Design review of an antibody Fv against UPF0102 protein BGO01_10970

Target, the bacterial UPF0102 protein BGO01_10970: MSRRPGTDAEDQAARYLTQLGYTLVTRRFKAQKGEIDLVALDGDTLVFVEVKERLTGFSPEEAVGSRKVSRLISASQEYINKMEEYSRAVRFDVIAIDRDGLRHHIGSIEP

Starting Fv: VH: QVQLVESGAEVKKPGSSVKVSCKASGGISDTNVFSWVRQAPGRGLEWMGRFILLNGRTNYAQNFPGRVTITADKSTSTVYMELRSLTSDDTAVYYCARSNLFSPETVWGQGTMVTVSS VL: AIRMTQSPSTLSASVGDRVTITCRASQTIFKFLAWYQQKPGKAPKLLIYDASKLQSGVPSRFSGSGSGTEFTLTISSLQPDDFATYYCQQDGASPVYTFGQGTRLEIK

Structure prediction before any mutation:
């Protein structure tokens, strides 16, 4: 069975976050209105992480479309409700990975 | 090739403190993470804590409540572990280990024997 | 803290044997498990990282498998150099890392 391109990038992002001191809570949380690539804790802050990968061509930091952002926010609300995480601060990060390396954009998506 | 060189063996009295150094011969960078691990004679490995160069954060094992402090000095490429309120149960070899934010490779120091006796 | 339990505590085997050591975590650690080898008087040596990835320079007779809470280290054909103590370590699911208690592999 062949590996999906995003799986390796998500593995790199997950290892990076844990080495940075985050606690990895969930991978690939599927909600009715979207999916969250990684869910982590940065201290008391609940962090929803979008992993973007481009192996060739354009930079992975290319603008995230409004529909994608809306689906991510909806998925995060489903996560918070399911896990009863109502008391934590919430943050949305992007981790961009390409042939130039890994870049972590803290708080780069505002709800 | 990076080498981690730890300070020499120490003999300490109960109630005192010890500070072990770990110098990285190739330097240190913000991508480095340093851990301290100890091993009492005939016993297993016990993780003590870590220092994350990028953001200065530390994490400590619960077994050392308030007794361990890990610091770094970038100018001398040296990381320190201080263990306070020593007892004979703290007699062990103390290792430093270095990992990286982007790589799982871990480099280990040679170990520092700390003996706590009256 | 995440508890890591190894079995067996001691294992006797002969050169050429296939050997399996297991490690169980008290909660999911995804794949963030390392295996170390340690010989008397020496620092630990990393063998396997991310549950199954072989560290550079480590012989291919070593392999790792597992995810979640159950992990194994396998030595396919035991060599004289392999008699040592083996430790698993959770090194990524929590910022507080944890070693298993160790498995001493002895010559029969």
């Amino acid at each position: 069975m062949s590996r999906r391109p995003g799986t390796d990038a998500e593995d790199q992002a997950a290892r990076y976050l844990t080495q940075l001191g985050y606690t990895l809570v969930t991978r690939r949380f599927k909600a009715q209105k979207g999916e969250i690539d990684l869910v982590a804790l940065d201290g008391d802050t609940l962090v929803f992480v979008e992993v973007k990968e481009r192996l060739t061509g354009f930079s992975p930091e290319e603008a995230v479309g409004s529909r994608k952002v809306s689906r991510l926010i909806s998925a995060s609300q489903e996560y918070i409700n399911k896990m009863e995480e109502y008391s934590r601060a919430v943050r949305f990060d992007v981790i961009a990975i390409d042939r130039d390396g890994l870049r972590h954009h803290i708080g780069s998506i505002e709800p | 090739q990076v080498q981690l060189v730890e300070s020499g063996a120490e003999v300490k009295k109960p109630g005192s403190s010890v500070k072990v150094s770990c110098k990285a011969s190739g330097g240190i960078s913000d991508t480095n993470v340093f851990s301290w691990v100890r091993q009492a004679p005939g016993r297993g490995l016990e993780w003590m804590g870590r220092f994350i160069l990028l953001n200065g954060r530390t994490n400590y094992a619960q077994n050392f409540p308030g007794r361990v402090t890990i610091t770094a000095d970038k100018s001398t490429s040296t990381v320190y572990m201080e263990l306070r309120s020593l007892t004979s149960d703290d007699t062990a070899v103390y290792y430093c280990a270095r990992s990286n934010l982007f790589s799982p490779e871990t480099v280990w120091g040679q170990g520092t024997m700390v003996t706590v006796s009256s | 803290a995440i508890r890591m339990t190894q079995s067996p505590s001691t294992l006797s085997a002969s050169v050429g044997d296939r050997v399996t050591i297991t490690c169980r975590a008290s909660q999911t650690i995804f794949k963030f498990l390392a295996w170390y080898q340690q010989k008397p008087g020496k620092a630990p040596k990393l063998l396997i990282y991310d549950a199954s990835k072989l560290q550079s320079g480590v012989p291919s007779r070593f392999s790792g498998s597992g995810s979640g809470t159950e992990f194994t280290l396998t030595i396919s054909s035991l060599q004289p150099d392999d008699f040592a103590t083996y430790y698993c370590q959770q090194d990524g699911a929590s910022p507080v890392y944890t070693f298993g208690q160790g498995t001493r592999l002895e010559i029969k």

The site centered on a target helix carrying A14, R15, Y16, T18, Q19 and L20, and continued through a short loop into the strand bearing T23 and L24. The heavy chain covered Y16, Q19 and L20 and reached out to D42 and L102, while the light chain faced mainly A14, R15, T18 and the strand. Binder residues are marked VH or VL, unmarked residues belong to the target, and numbering is sequential along each chain.

All structures and outcomes here were computed from models of the interface, and none was measured. Each round was built on and compared with the working design, meaning the best one so far.

1. VL K31T shortened a CDR-L1 lysine that had no stable contact with the target. Predicted affinity was essentially unchanged. The threonine found no partner either, which probably explains why removing the charge mattered so little. The starting Fv remained the working design.

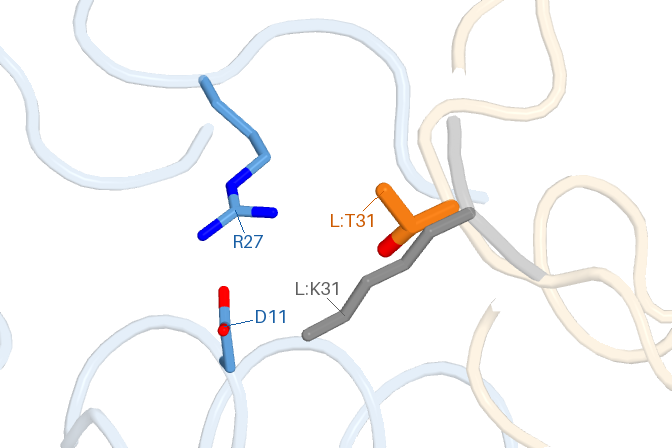
VL K31T is shown with target D11 and R27, with the old side chain in gray, the new one in orange and target residues in blue. Dashes in these pictures mark polar contacts in a single prediction; a bond that most other predictions lack is treated as absent in the text.

2. VH L101Y + VL F30L changed a CDR-H3 leucine that lay against Y16, Q19 and L20, and a CDR-L1 phenylalanine that rested on L24. The pair was predicted to be severely damaging and was dropped. The variant had no reliably modelled binding arrangement, so no new contacts could be assigned. Altering hydrophobic contacts on both sides of the site may have been too disruptive, but this round could not apportion the blame.

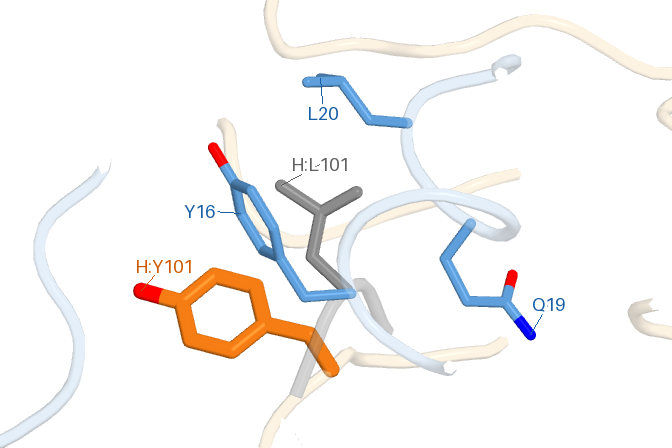
VH L101Y, in the variant overlaid on the earlier design's pose, is shown with target Y16, Q19 and L20.

3. VH L101Y was tried alone, again replacing the leucine against Y16, Q19 and L20. The modelled interface deteriorated, and the leucine stayed. The tyrosine still met Y16 and Q19 and hydrogen-bonded to Q19 through its backbone, but it no longer reached L20. VH F102 also lost Y16, although VH R50 gained contact with Q19 and VL A93 formed a backbone bond with L24. The larger ring probably fitted poorly against the helix and unsettled its neighbor.

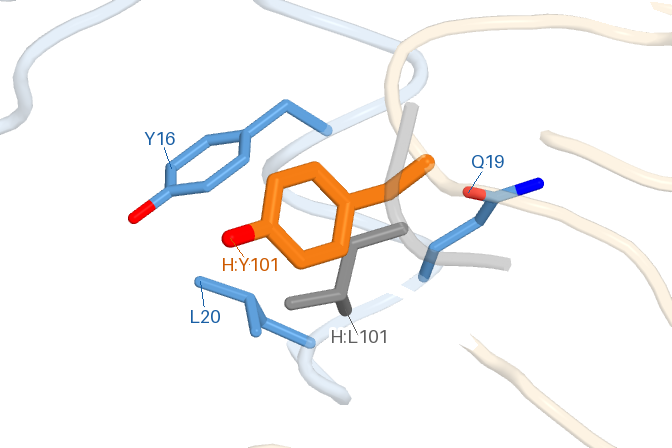
VH L101Y is shown with target Y16, Q19 and L20.

4. VL D91I replaced a CDR-L3 aspartate that formed a salt bridge and a backbone hydrogen bond with R15. Predicted affinity was higher, and this became the working design. The isoleucine only grazed T18, while VL F32 lost its contact with R15 and VL G92 its backbone bond to T18. These contacts did not explain the gain. One possibility is that stripping water from the aspartate cost more than its salt bridge returned, with VL D50 also available to pair with R15.

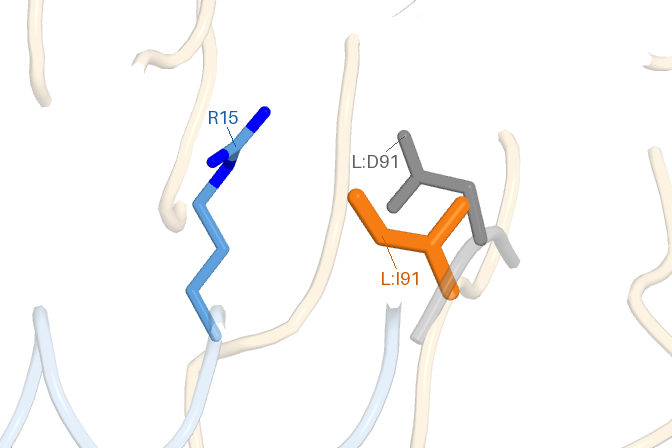
VL D91I is shown with target R15.

5. VH S99I put a branched hydrocarbon in place of a CDR-H3 serine that hydrogen-bonded to Q19. The variant was expected to be a much weaker binder and was set aside. The isoleucine pressed against Q19 without bonding to it. VL G92 regained its bond to T18, and VL K31 moved away from the like-charged R27, but neither compensated. A bulky nonpolar group probably crowded the glutamine's polar amide.

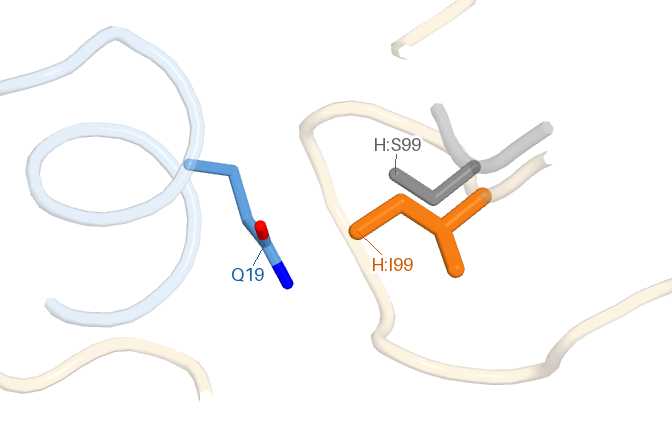
VH S99I is shown with target Q19.

6. VH L101M + VH P104N altered the leucine on Y16, Q19 and L20 together with a CDR-H3 proline that only brushed R15. The modelled interface deteriorated sharply, and neither substitution was kept. The methionine retained the leucine's partners, while the asparagine made no lasting contact. Losing the proline's rigidity or gaining the methionine's flexibility may have loosened the loop, but the two effects were not separated.

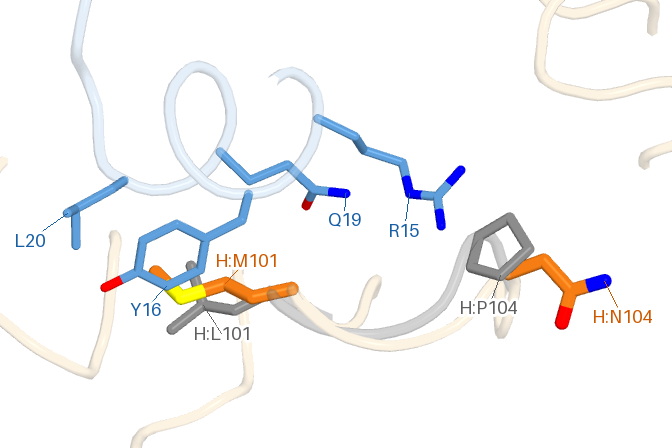
VH L101M + VH P104N is shown with target R15, Y16, Q19 and L20.

7. VH F102Y + VL K31S changed a CDR-H3 phenylalanine lying on Y16 and L102, and the lysine from round 1, which in the working design now formed a salt bridge with D11 but sat near R27. The pair was predicted to be advantageous, and both were carried forward. The tyrosine kept the same partners, and the serine gave up the salt bridge and just skimmed R27. Relief of charge repulsion or a better solvated ring edge could have helped, but neither substitution was tested alone.

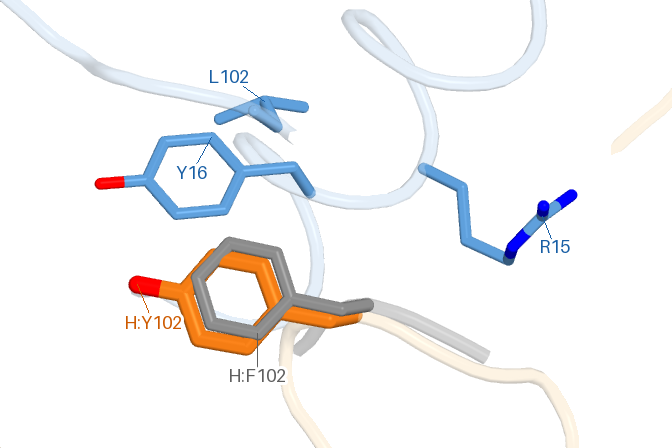
VH F102Y is shown with target R15, Y16 and L102.

8. VL F30I replaced the phenylalanine that by then stretched along L24, V25, T26 and R27. Predicted affinity was much lower, so the ring was retained. The isoleucine touched only R27. A broad, flat side chain apparently covered this strand in a way that a shorter, branched one could not. The pair that fared so poorly in round 2 had also removed this ring.

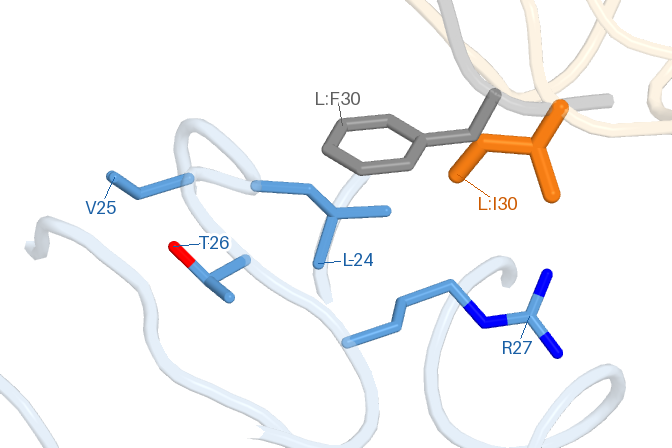
VL F30I is shown with target L24, V25, T26 and R27.

9. VL G92D added an acidic side chain to a CDR-L3 glycine in light contact with T18, Y22 and L24. It was predicted to be very harmful and was discarded. The aspartate kept only a faint contact with T18, and VL F30 lost its hold on L24. The loop probably needed glycine's small size or backbone freedom to approach the target, and the new charge found no partner.

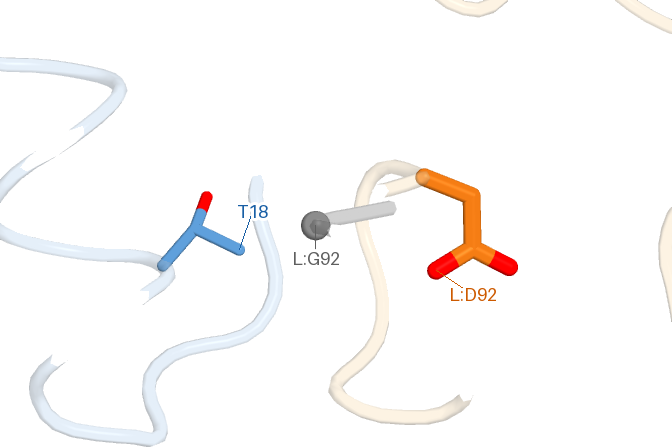
VL G92D is shown with target T18.

10. VH V33L enlarged a CDR-H1 valine that just reached Q19. The variant was expected to be a weaker binder, and the valine stayed. The leucine sat more firmly against Q19, and the light chain gained contacts with R15, T18 and G21. However, VH S99 lost its hydrogen bond to Q19, and VH N55 lost its bond to the L20 backbone. The extra bulk probably shifted the heavy chain's fit around the end of the helix.

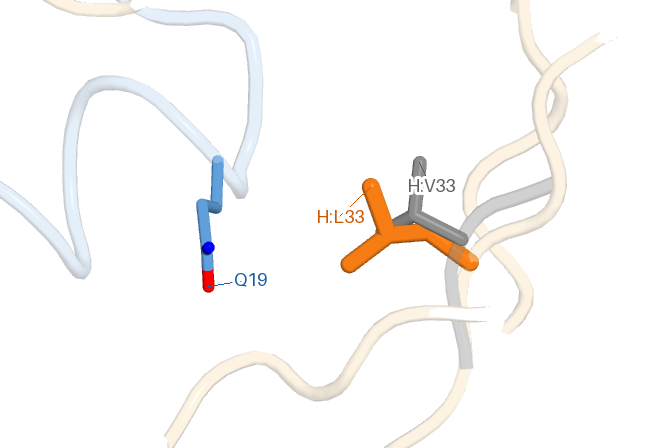
VH V33L is shown with target Q19.

11. VH S99N + VH L101N placed amides at the serine bonded to Q19 and the leucine on Y16, Q19 and L20. The combination was predicted to be highly damaging and was not adopted. The modelling did not settle on a dependable complex. Crowding beside Q19 and a polar group against a largely hydrophobic patch were both plausible causes, but neither was isolated.

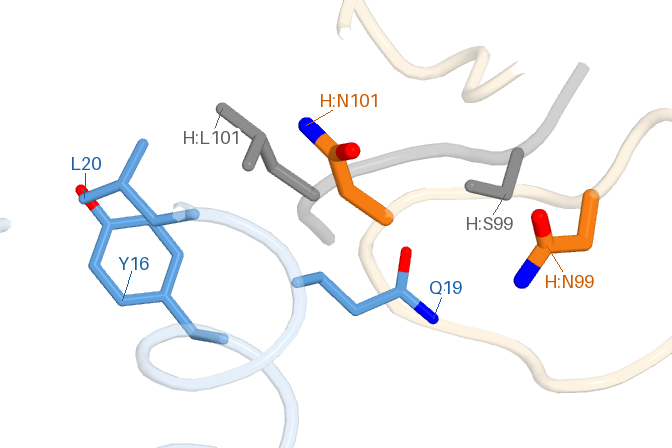
VH S99N + VH L101N is shown with target Y16, Q19 and L20.

12. VH V33H introduced a polar ring at the valine bordering Q19. Predicted affinity was far lower, leaving the working design unchanged. The histidine lay against Q19 and hydrogen-bonded to it, VH R50 bonded to the Q19 backbone, and the light chain gained contacts with R15 and G21, while VH S99 lost its bond. As with leucine, added contacts came with a poorer result, suggesting that there was too little room here for a larger side chain.

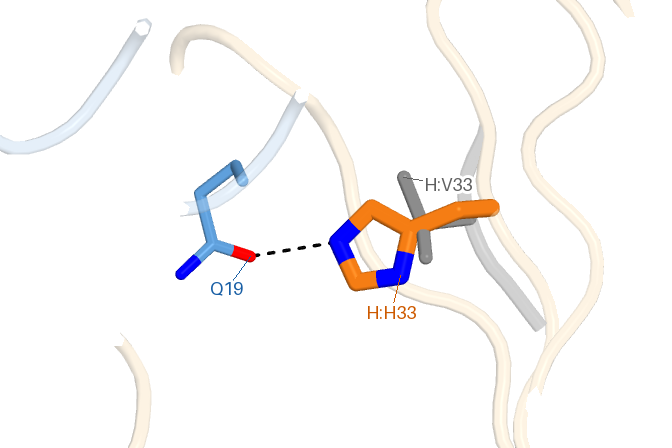
VH V33H is shown with target Q19.

13. VL F32L trimmed a CDR-L1 phenylalanine that rested on A14, T18 and L24. The modelled interface improved, and the substitution joined the working design. The leucine lay against A14 and R15. Elsewhere, VL Y49 met R15, VL K53 met D8, and the VH N100 backbone hydrogen-bonded to Q19. The smaller side chain probably let the helix settle closer to both chains.

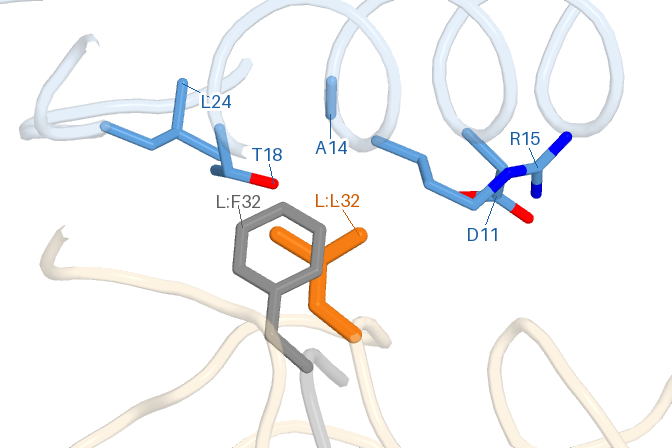
VL F32L is shown with target D11, A14, R15, T18 and L24.

14. VH L53F enlarged a CDR-H2 leucine with no persistent target contact. It was predicted to be harmless but offered no gain and was not kept. The phenylalanine also stayed clear of the target. Although the flanking VH I52 and VH L54 touched L20, this position apparently lay outside the contact surface.

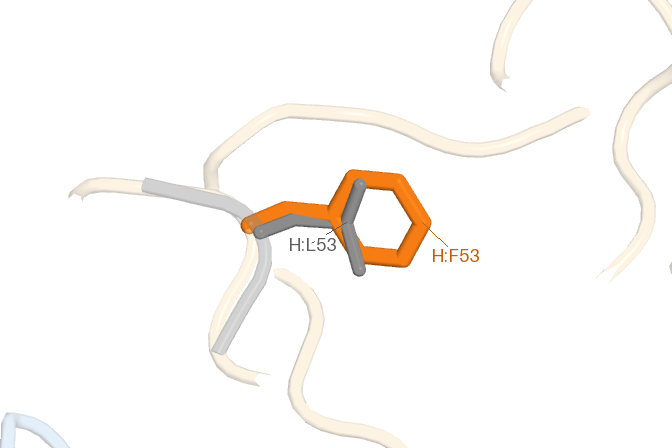
VH L53F is shown with no target residue near enough to draw.

15. VH T31D added a negative charge at a CDR-H1 threonine that had no regular partner on the target. Predicted affinity stayed about level, and the threonine was retained. The aspartate engaged nothing either, probably because it was too far from the target for its charge to matter.

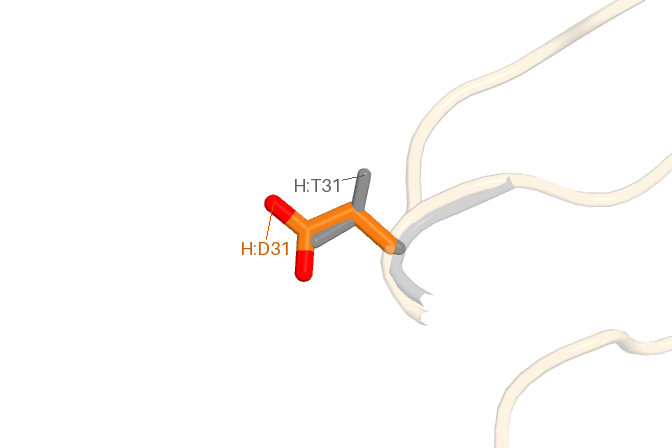
VH T31D is shown with no target residue within drawing range.

16. VH L101A cut back the leucine on Y16, Q19 and L20 to a methyl group. It was predicted to be tolerated, without enough benefit to change the working design. The alanine kept only Y16, and VH N100 lost its bond to Q19. Meanwhile, VH V33 closed on Q19, VL L32 reached L24, and VL S52 hydrogen-bonded to R3. These adjustments may have offset the loss. Set beside round 3, which used an earlier design, this suggested that the position accepted shrinking more readily than enlargement.

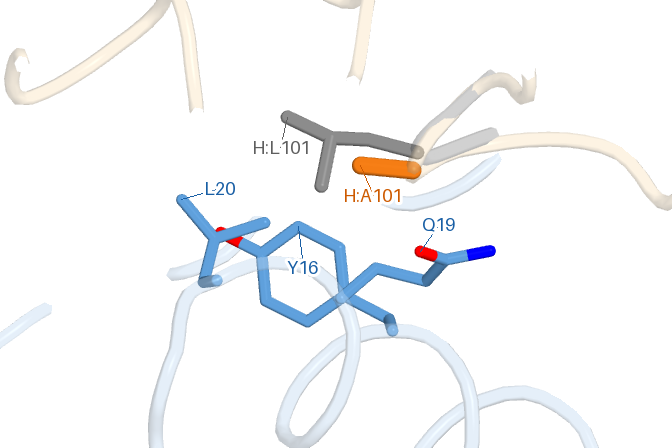
VH L101A is shown with target Y16, Q19 and L20.

17. VH V33S put a small polar residue in place of the valine at the edge of Q19. The variant was expected to bind about as well and was not taken forward. The serine made no stable contact, and both VH S99 and VH N100 lost their bonds to Q19. Those bonds therefore seemed dispensable here, making crowding a likelier explanation for rounds 10 and 12, and perhaps round 5, than loss of the VH S99 bond alone.

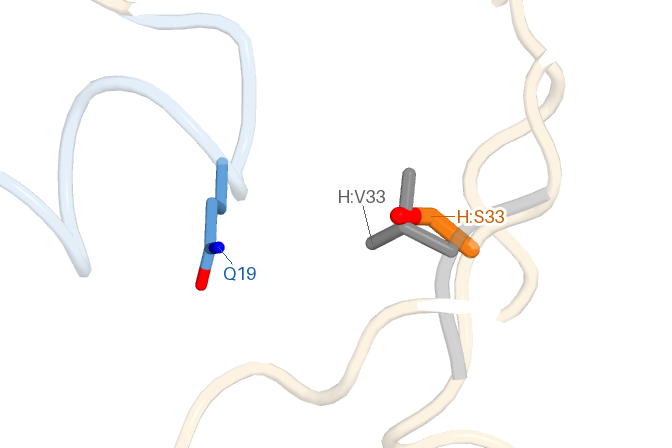
VH V33S is shown with target Q19.

18. VH V33S + VH T106V combined the same change beside Q19 with one at a CDR-H3 threonine that had no steady contact. The modelled interface was about as good as before, and the working design stood. Neither new residue engaged the target, and the same bonds to Q19 disappeared. The resemblance to round 17 suggested that VH T106V had little effect.

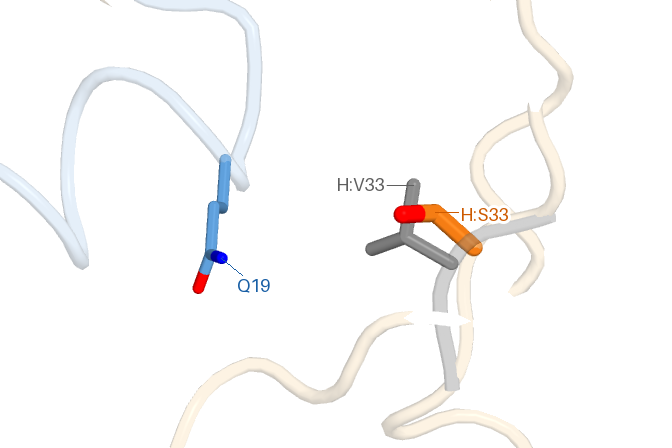
VH V33S is shown with target Q19.

The best design overall came from round 13 and carried VH F102Y + VL K31S + VL F32L + VL D91I. Its predicted affinity was much higher than that of the starting Fv, and its interface was modelled with confidence.

Final Fv: VH: QVQLVESGAEVKKPGSSVKVSCKASGGISDTNVFSWVRQAPGRGLEWMGRFILLNGRTNYAQNFPGRVTITADKSTSTVYMELRSLTSDDTAVYYCARSNLYSPETVWGQGTMVTVSS VL: AIRMTQSPSTLSASVGDRVTITCRASQTIFSLLAWYQQKPGKAPKLLIYDASKLQSGVPSRFSGSGSGTEFTLTISSLQPDDFATYYCQQIGASPVYTFGQGTRLEIK

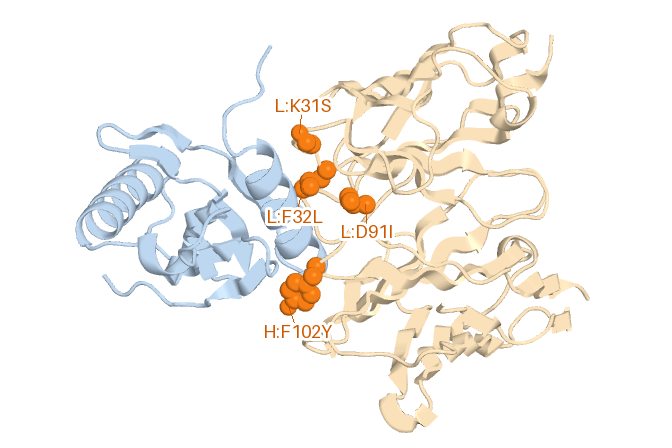
The whole final complex is shown with the target in pale blue, the binder in pale orange and the side chains that differ from the start as orange spheres.

On the light chain, the predictions favored an aromatic ring at VL 30 along L24 to R27, leucine over phenylalanine at VL 32 against A14 and R15, and isoleucine over aspartate at VL 91. In the final model, VL I91 lay against R15 and bonded to T18 through its backbone, while VL D50 supplied the salt bridge to R15. VL K53 paired with D8 and D11, and VL A93 made a backbone bond with L24. Glycine was preferred to aspartate at VL 92.

On the heavy chain, the predictions favored small residues around Q19: valine or serine at VH 33, serine at VH 99, and leucine or alanine at VH 101. Tyrosine at VH 102 covered Y16 and L102, though its predicted benefit was seen only together with VL K31S. CDR-H2 completed the site, with VH I52 and VH L54 on L20, VH R50 and VH N55 bonded to the target backbone, and VH R57 paired with D42, but these were never varied. Substitutions at VH 31, VH 53 and VH 106 made little predicted difference.

The main things the predictions argued against were adding bulk around Q19, removing the ring at VL 30 and placing an acid at VL 91 or VL 92. An extra hydrogen bond or salt bridge was no guarantee of higher predicted affinity, and a close, uncrowded fit to the helix and its adjoining strand appeared to matter more.